User: The target is a cyclophilin-like domain-containing protein from Staphylococcus.

Target sequence: MTHISLTIQDKTYDATLYDNPTTHQLSTLLPLTITMNELHGNEKYHTLDTTLPTNAEAVRTIKTGDFMLYGDNTLVLFYQDFSTPYTYTKLGKLNDTTDLENLLGHGNVTITISKAE

Starting antibody Fv: VH: EVQLVESGGGLVQPGGSLRLSCVASGLTISKYSFSWVRQAPGKGLEWVSAISGNGGNTYYSDSVKGRFTISRDSSMNTLYLQMDSLRVEDTAVYFCARGFGLSDSGRRRALLTFKYWGQGTLVTVSS VL: QSVVTQPPSVSAAPGQKVTISCSGGSFDLGGLVVSWYQQLPGTAPKLLIYDDDVRPSGIPDRFSGSKSGTSATLDITGLQTGDEADYYCGTDDRYAFYYVFGGGTKLTVL

Backbone model:
Amino acid sequence: MTHISLTIQDKTYDATLYDNPTTHQLSTLLPLTITMNELHGNEKYHTLDTTLPTNAEAVRTIKTGDFMLYGDNTLVLFYQDFSTPYTYTKLGKLNDTTDLENLLGHGNVTITISKAE
Amino acid sequence: EVQLVESGGGLVQPGGSLRLSCVASGLTISKYSFSWVRQAPGKGLEWVSAISGNGGNTYYSDSVKGRFTISRDSSMNTLYLQMDSLRVEDTAVYFCARGFGLSDSGRRRALLTFKYWGQGTLVTVSS
Amino acid sequence: QSVVTQPPSVSAAPGQKVTISCSGGSFDLGGLVVSWYQQLPGTAPKLLIYDDDVRPSGIPDRFSGSKSGTSATLDITGLQTGDEADYYCGTDDRYAFYYVFGGGTKLTVL
């Protein structure tokens, strides 16, 4: 289990990465400042210029704060609870999601992902 | 009863413009994603454009990007497709189609699966 | 630009079963969501299957969908003459923001 930080505007969220080949390779890209695009009031996504290892599975249920990979290059941060037919590789989750939706808003948002101190 | 009724089709010359309308009844269009889907005579279905219910984001196939504009007027419960710089290959029946919303399955998703369809309006682009 | 392919036609006798494929070739469909549509002659399409294998209310259970690897299928059992139609698969790539239909399959009931 690896701890990372997601900084949105001036607020930092602590997140826990699962231990798998995907998260090991993602960690080599940190720190990463990305503009994440909005999808339908549910999630933010960003397509990387590179690919990551995949182990996509039918997750069925999404929880606010879940952090996942779609395909081999798209990072997804979820901020709503819902059911999904899509498959994802699990990356991790935010440990505390207080005010997350309000802070993310419903437009594009810039997020910095870094290793936790 | 949910109904989608397209109008505004007709004969137009290449380079011309048309605006299609899709009037919805039995639902509130701002709660759902909508798409235009076309079918050239004797051909298969082709997705053209979509507008999301939440936020009103717009999306286009590569074949129409830059020439077509999807929009809606929530007060009139009407979806529009403005078609500019029309070409012969745009000749088709144009369908208005509704994707899934929150109330359909208790799910939130991209919503480009089309549950309701209008009967279509024919656009003919010919000299 | 994902392309899915369908056989152009299939046929079988009344009461029989047909399987209509929707193939990504070497492309894995596991990350996409597949739907199936029926289009009777002269009519608008009708949704038969969504979310790979879910029937909307009002669709008989003799219609079923599945997806595995690079292929999705629509199975129709107990064929009836009223099932003569064109059948389209459609694929939804959540973050690519476009929808792709297969080329369609004409079902003839002989």
């Amino acid at each position: 289990m690896t701890h990372i930080s997601l900084t949105i505007q001036d607020k930092t969220y602590d997140a826990t990465l699962y231990d798998n080949p995907t998260t090991h390779q993602l960690s080599t890209l940190l720190p990463l400042t990305i503009t994440m695009n909005e999808l339908h009031g549910n999630e933010k996504y960003h397509t990387l210029d590179t690919t990551l290892p995949t182990n996509a599975e039918a997750v069925r249920t999404i929880k606010t704060g879940d952090f996942m990979l779609y395909g081999d290059n798209t990072l997804v941060l979820f901020y709503q609870d819902f059911s999904t037919p899509y498959t994802y590789t699990k990356l991790g989750k935010l440990n505390d999601t207080t005010d997350l939706e309000n802070l993310l808003g419903h437009g594009n948002v810039t997020i910095t992902i870094s290793k936790a101190e | 009863e949910v109904q989608l009724v397209e109008s505004g089709g007709g004969l137009v010359q290449p380079g011309g413009s048309l605006r299609l309308s899709c009037v919805a009844s039995g639902l509130t269009i701002s709660k759902y994603s909508f798409s235009w889907v076309r079918q050239a005579p004797g051909k298969g279905l082709e997705w053209v454009s979509a507008i999301s219910g939440n936020g009103g984001n717009t999306y286009y196939s590569d074949s129409v990007k830059g020439r077509f504009t999807i929009s809606r007027d929530s007060s009139m419960n009407t979806l529009y497709l403005q078609m500019d710089s029309l070409r012969v290959e745009d000749t088709a029946v144009y369908f208005c189609a509704r994707g899934f919303g929150l109330s359909d399955s208790g799910r939130r998703r991209a919503l480009l699966t089309f549950k309701y369809w209008g009967q279509g309006t024919l656009v003919t682009v010919s000299s | 630009q994902s392309v899915v392919t369908q056989p152009p036609s299939v046929s079988a006798a009344p009461g029989q079963k047909v399987t209509i494929s929707c193939s990504g070739g070497s492309f894995d469909l596991g990350g996409l969501v597949v739907s199936w549509y029926q289009q009777l002659p002269g009519t608008a399409p009708k949704l038969l299957i969504y979310d790979d294998d879910v029937r909307p209310s009002g669709i008989p259970d003799r219609f079923s969908g599945s997806k595995s690897g690079t292929s999705a299928t629509l199975d129709i059992t107990g064929l009836q003459t009223g099932d003569e139609a064109d059948y389209y698969c459609g694929t939804d790539d959540r973050y690519a923001f476009y929808y792709v239909f297969g080329g369609g399959t004409k079902l003839t009931v002989l």

All structures and binding outcomes here are computed predictions, not measurements.

In the first trial, does L:G30->S/L:R94->W change the binder's predicted hold?

Reply: H: and L: mark the binder's heavy and light chains, each numbered sequentially; target residues have no prefix. The L:G30 backbone hydrogen-bonds to T87, while L:R94 lies against L39 and Y86 and forms a salt bridge with E43. The variant is predicted to lose much of its hold, and no reliable pose emerges. Tryptophan cannot replace the charge pairing, a plausible cause, though the serine may contribute.

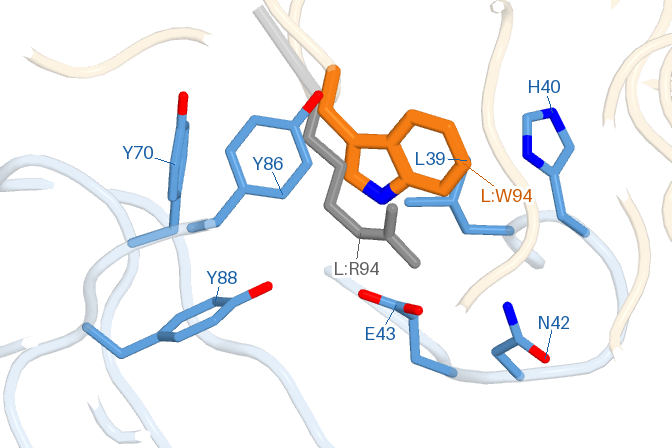
L:R94->W near L39, E43 and Y86, with the old side chain gray, the new one orange and target residues blue. In every panel, a dashed line is a polar contact in that particular model; the description keeps to bonds found in a majority of the models.

User: Tighter or looser after H:R107->S/L:D92->Y?

Reply: H:R107 in CDR-H3 grazes S83, and L:D92 in CDR-L3 hydrogen-bonds to Y86. Much looser, by prediction, with the binder's placement uncertain. A bulky tyrosine may disrupt the bond to Y86, but the two effects cannot be separated.

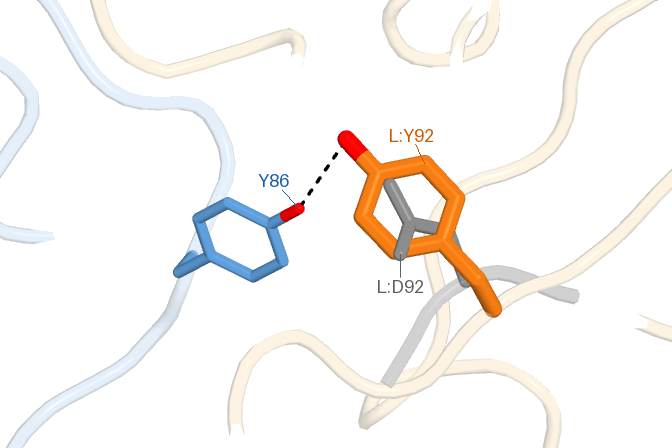
L:D92->Y beside target Y86.

User: Does predicted binding go down after H:S52->N/L:D93->E?

Reply: H:S52 in CDR-H2 brushes H40, while L:D93 rests against Y70 and hydrogen-bonds to it. Yes, predicted binding goes down, and the new contacts are unclear. Glutamate keeps the charge, so its extra length may be the difficulty, or the larger asparagine near H40.

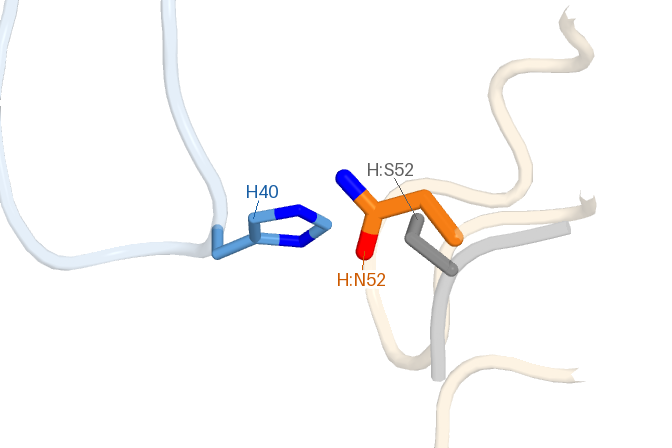
H:S52->N near H40, with the variant laid onto the earlier design's pose.

User: Is H:Y59->L/H:R108->Q/L:D92->R/L:Y95->M bad news for binding?

Reply: H:Y59 has no stable contact, H:R108 leans on N42, and L:D92 bonds to Y86. L:Y95 nestles among L39, Y45, Y70, T74 and V76, hydrogen-bonding to E43 and Y88. Yes, predicted binding suffers badly, leaving no dependable pose. Losing that ring and reversing the charge at L:92 are both likely costs.

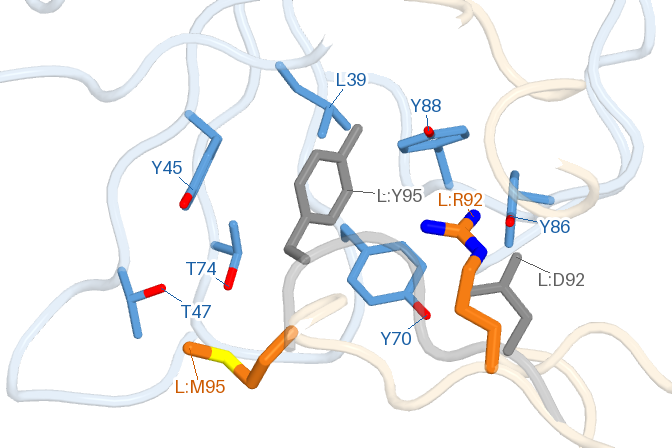
L:Y95->M/L:D92->R near Y45, Y70, Y86 and Y88, with the variant laid onto the earlier design's pose.

User: With H:Y59->W/H:R108->L/L:G30->A/L:Y95->F, does the binder hold on any differently?

Reply: The contacts at stake are H:R108 with N42, L:G30 with T87, and L:Y95 with its pocket; H:Y59 has no steady partner. Yes, the modelled hold is far weaker and the pose unresolved. Phenylalanine keeps the ring but lacks the hydroxyl for bonding to E43 and Y88. That suggests the hydroxyl matters, though the other substitutions cloud the inference.

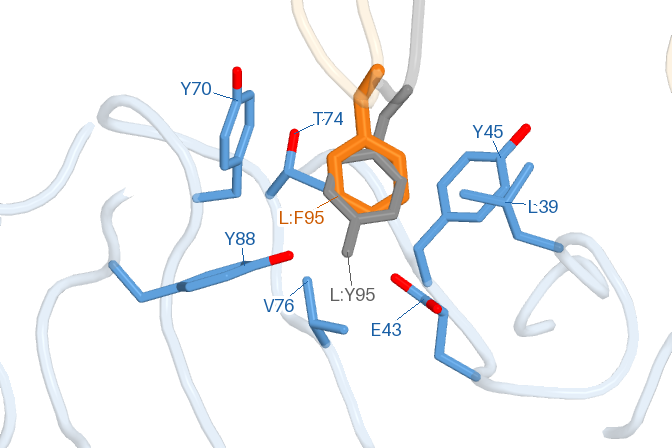
L:Y95->F among L39, E43, Y45 and Y88.

User: Is it tighter or looser with H:R109->K/L:D92->A/L:R94->W/L:F97->L?

Reply: H:R109 skims H40, N42, P85 and Y86. L:D92 bonds to Y86, L:R94 pairs with E43, and L:F97 touches L39. The prediction is far looser, with no trustworthy arrangement. Removing the polar links to both Y86 and E43 probably undermines CDR-L3.

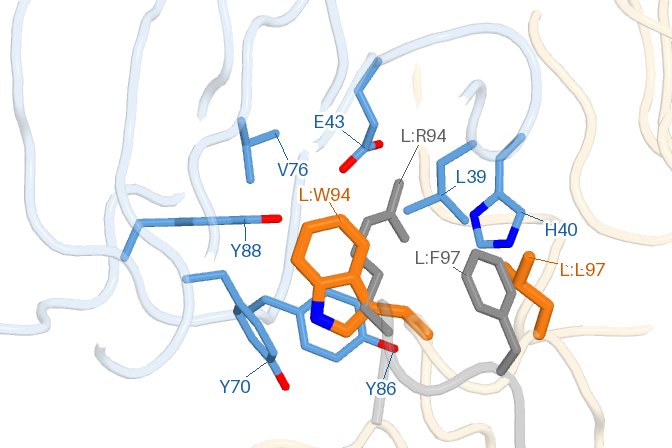
L:R94->W/L:F97->L near L39, E43 and Y86.

User: After H:R108->Y alone, is binding expected to fall?

Reply: This CDR-H3 arginine sits against N42. No, predicted binding rises instead, and the variant replaces the starting design as the incumbent, the best so far. The tyrosine only brushes N42, so the contacts do not explain the gain. Removing one of three consecutive positive charges may suit the loop.

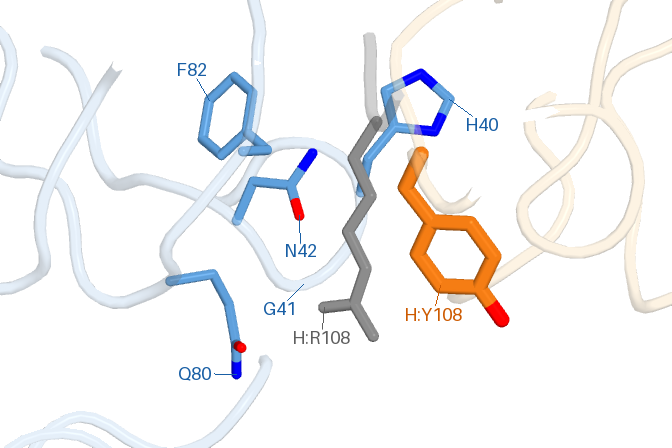
H:R108->Y near N42, Q80 and F82.

User: On that incumbent, does H:N57->Y/L:D28->S/L:G30->L/L:L32->G spell trouble?

Reply: In the incumbent, H:N57, L:G30 and L:L32 lightly touch E38, T87 and Y70, respectively, and L:D28 has no lasting contact. No, good news: predicted binding rises, and all four substitutions carry forward.

L:L30 now lies against T54, A56 and G71, with a backbone hydrogen bond to T87. L:G31 shifts its backbone bond from Y70 to T87, and the L:G32 backbone bonds to Y70. L:D92 gains packing with Y86, while L:D93 loses its Y70 bond and L:F97 its Y45 contact. Neither H:Y57 nor L:S28 steadily engages the target. Glycine's flexibility may let CDR-L1 settle more favorably, but no single substitution can take the credit.

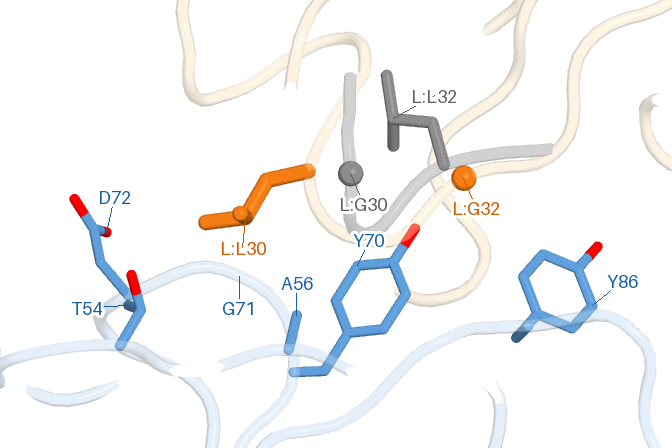
L:G30->L/L:L32->G near T54, A56, Y70 and G71, with the old binder laid onto the new pose.

User: If we swap in H:A110->V/L:G31->N, does the hold change?

Reply: H:A110 just reaches Y86, and L:G31 bonds backbone to backbone with T87. Yes, the binder is predicted to hold on better, making this the incumbent. H:V110 presses against P85 and Y86, while L:N31 lies against Y70 and makes a backbone hydrogen bond with it. L:G32 gives up its Y70 bond, L:L30 its G71 contact and H:Y108 a contact with F82. Fuller coverage of the proline and tyrosine rings plausibly outweighs those losses, though either substitution could dominate.

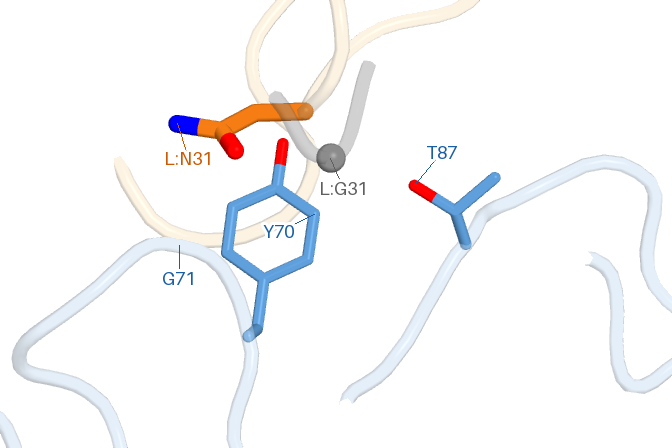
L:G31->N near Y70, G71 and T87.

User: Tighter or looser after L:D51->I?

Reply: L:D51 in CDR-L2 rests on P85. Far looser, the prediction says. Isoleucine still meets P85, and H:Y108 joins it there, while H:Y59 gains a hydrogen bond to H40. However, H:R107 loses the N42 hydrogen bond and the packing with N42 and Q80 that it has in the incumbent. The branched, nonpolar side chain may disturb CDR-H3 indirectly.

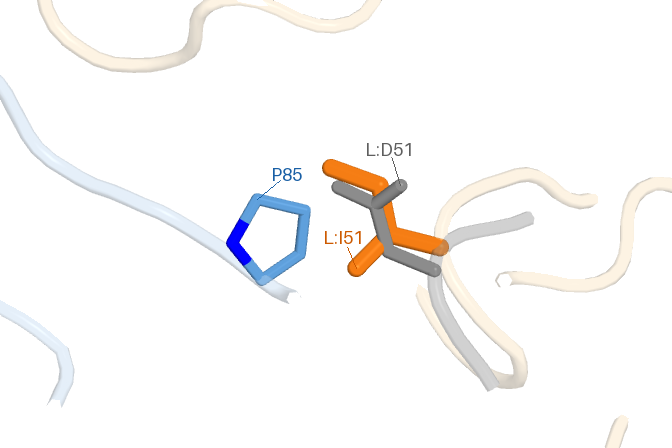
L:D51->I beside P85.

User: Does computed binding drop with H:R107->Y/L:G32->D/L:V33->I/L:R94->S?

Reply: H:R107 hydrogen-bonds to N42 and the G41 backbone and touches Q80. L:G32 grazes Y70 and Y86, L:V33 covers P85 and Y86, and L:R94 contacts L39, Y70 and Y86 while pairing with E43. Yes, computed binding drops steeply, with no credible pose. Losing both arginines probably strips polar anchors from two loops at once.

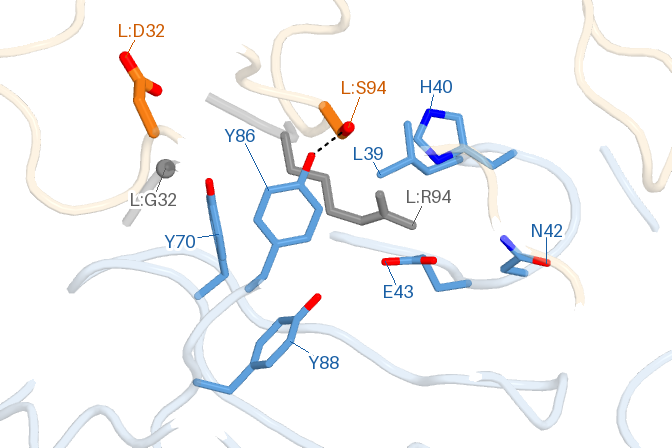
L:R94->S/L:G32->D near E43, Y70 and Y86.

User: Is H:L111->T/L:D93->L bad news?

Reply: H:L111 sits against H40, and L:D93 against Y70. Yes, predicted binding suffers greatly. H:T111 only skims Y86, and L:L93 hardly meets Y70. H:V110 trades P85 for H40, and H:R107 lets go of N42. The smaller threonine may let CDR-H3 shift, while leucine may fit poorly where a short polar residue sits.

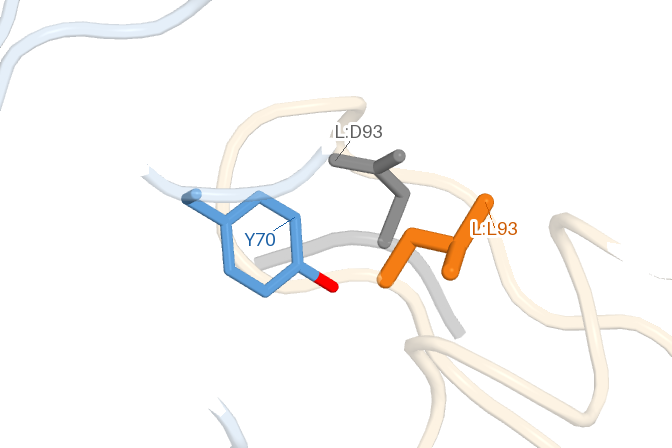
L:D93->L beside Y70.

User: Does L:V33->F/L:R94->T alter the binder's grip?

Reply: L:V33 contacts P85 and Y86, and L:R94 supplies the E43 salt bridge, nearby packing and a backbone bond to Y70. Yes, the expected grip is much weaker, and the complex has no clear geometry. Threonine cannot form that bridge, and phenylalanine may crowd the valine's space.

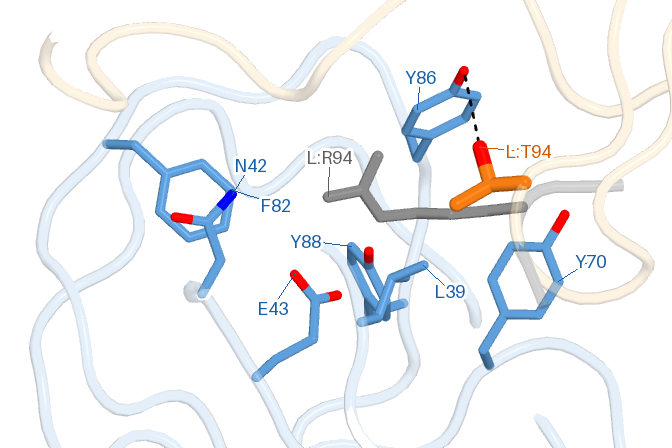
L:R94->T near L39, E43, Y70 and Y86.

User: Tighter or looser with H:V110->W/L:N31->S/L:G32->S/L:D93->S?

Reply: H:V110 covers P85 and Y86, L:N31 and L:D93 rest on Y70, and L:G32 brushes Y70 and Y86. Much looser in the prediction. H:W110 meets H40 instead, the serines only graze Y70, and H:R107 loses N42 and Q80. Tryptophan may be too large for the valine's site, and the serines at L:31 and L:93 too small to cover Y70.

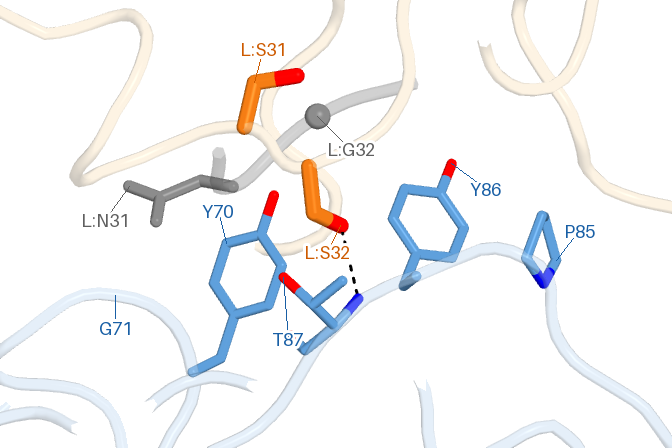
L:N31->S/L:G32->S near Y70, Y86 and T87.

User: Which design is best overall, and what does this target want?

Reply: The incumbent carries H:N57->Y/H:R108->Y/H:A110->V/L:D28->S/L:G30->L/L:G31->N/L:L32->G. It is predicted to bind far better than the start, with a confidently modelled interface.

Final sequence: VH: EVQLVESGGGLVQPGGSLRLSCVASGLTISKYSFSWVRQAPGKGLEWVSAISGNGGYTYYSDSVKGRFTISRDSSMNTLYLQMDSLRVEDTAVYFCARGFGLSDSGRYRVLLTFKYWGQGTLVTVSS VL: QSVVTQPPSVSAAPGQKVTISCSGGSFSLLNGVVSWYQQLPGTAPKLLIYDDDVRPSGIPDRFSGSKSGTSATLDITGLQTGDEADYYCGTDDRYAFYYVFGGGTKLTVL

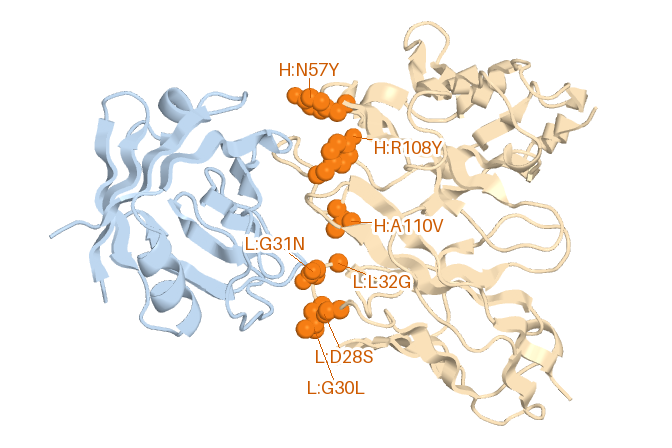
The whole final complex, with the target pale blue, the binder pale orange and side chains that differ from the start as orange spheres.

The predictions favor keeping CDR-L3 intact: tyrosine at L:95 to fill the pocket and bond to E43 and Y88, arginine at L:94 to pair with E43, and short aspartates at L:92 and L:93 beside Y86 and Y70. Every variant altering these fares worse, although always alongside other substitutions.

Around that core, they favor compact hydrophobic valines at H:110 and L:33 over P85 and Y86, leucine at H:111 against H40, and leucine, asparagine and glycine at L:30 to L:32, a stretch whose backbone bonds to T87 and Y70. Arginine at H:107 links G41, N42 and Q80. Only two preferences rest on isolated substitutions: tyrosine over arginine at H:108, and aspartate over isoleucine at L:51. The predictions argue against removing the partners of E43, putting large aromatics in place of those valines, or making changes that pull H:R107 away from N42.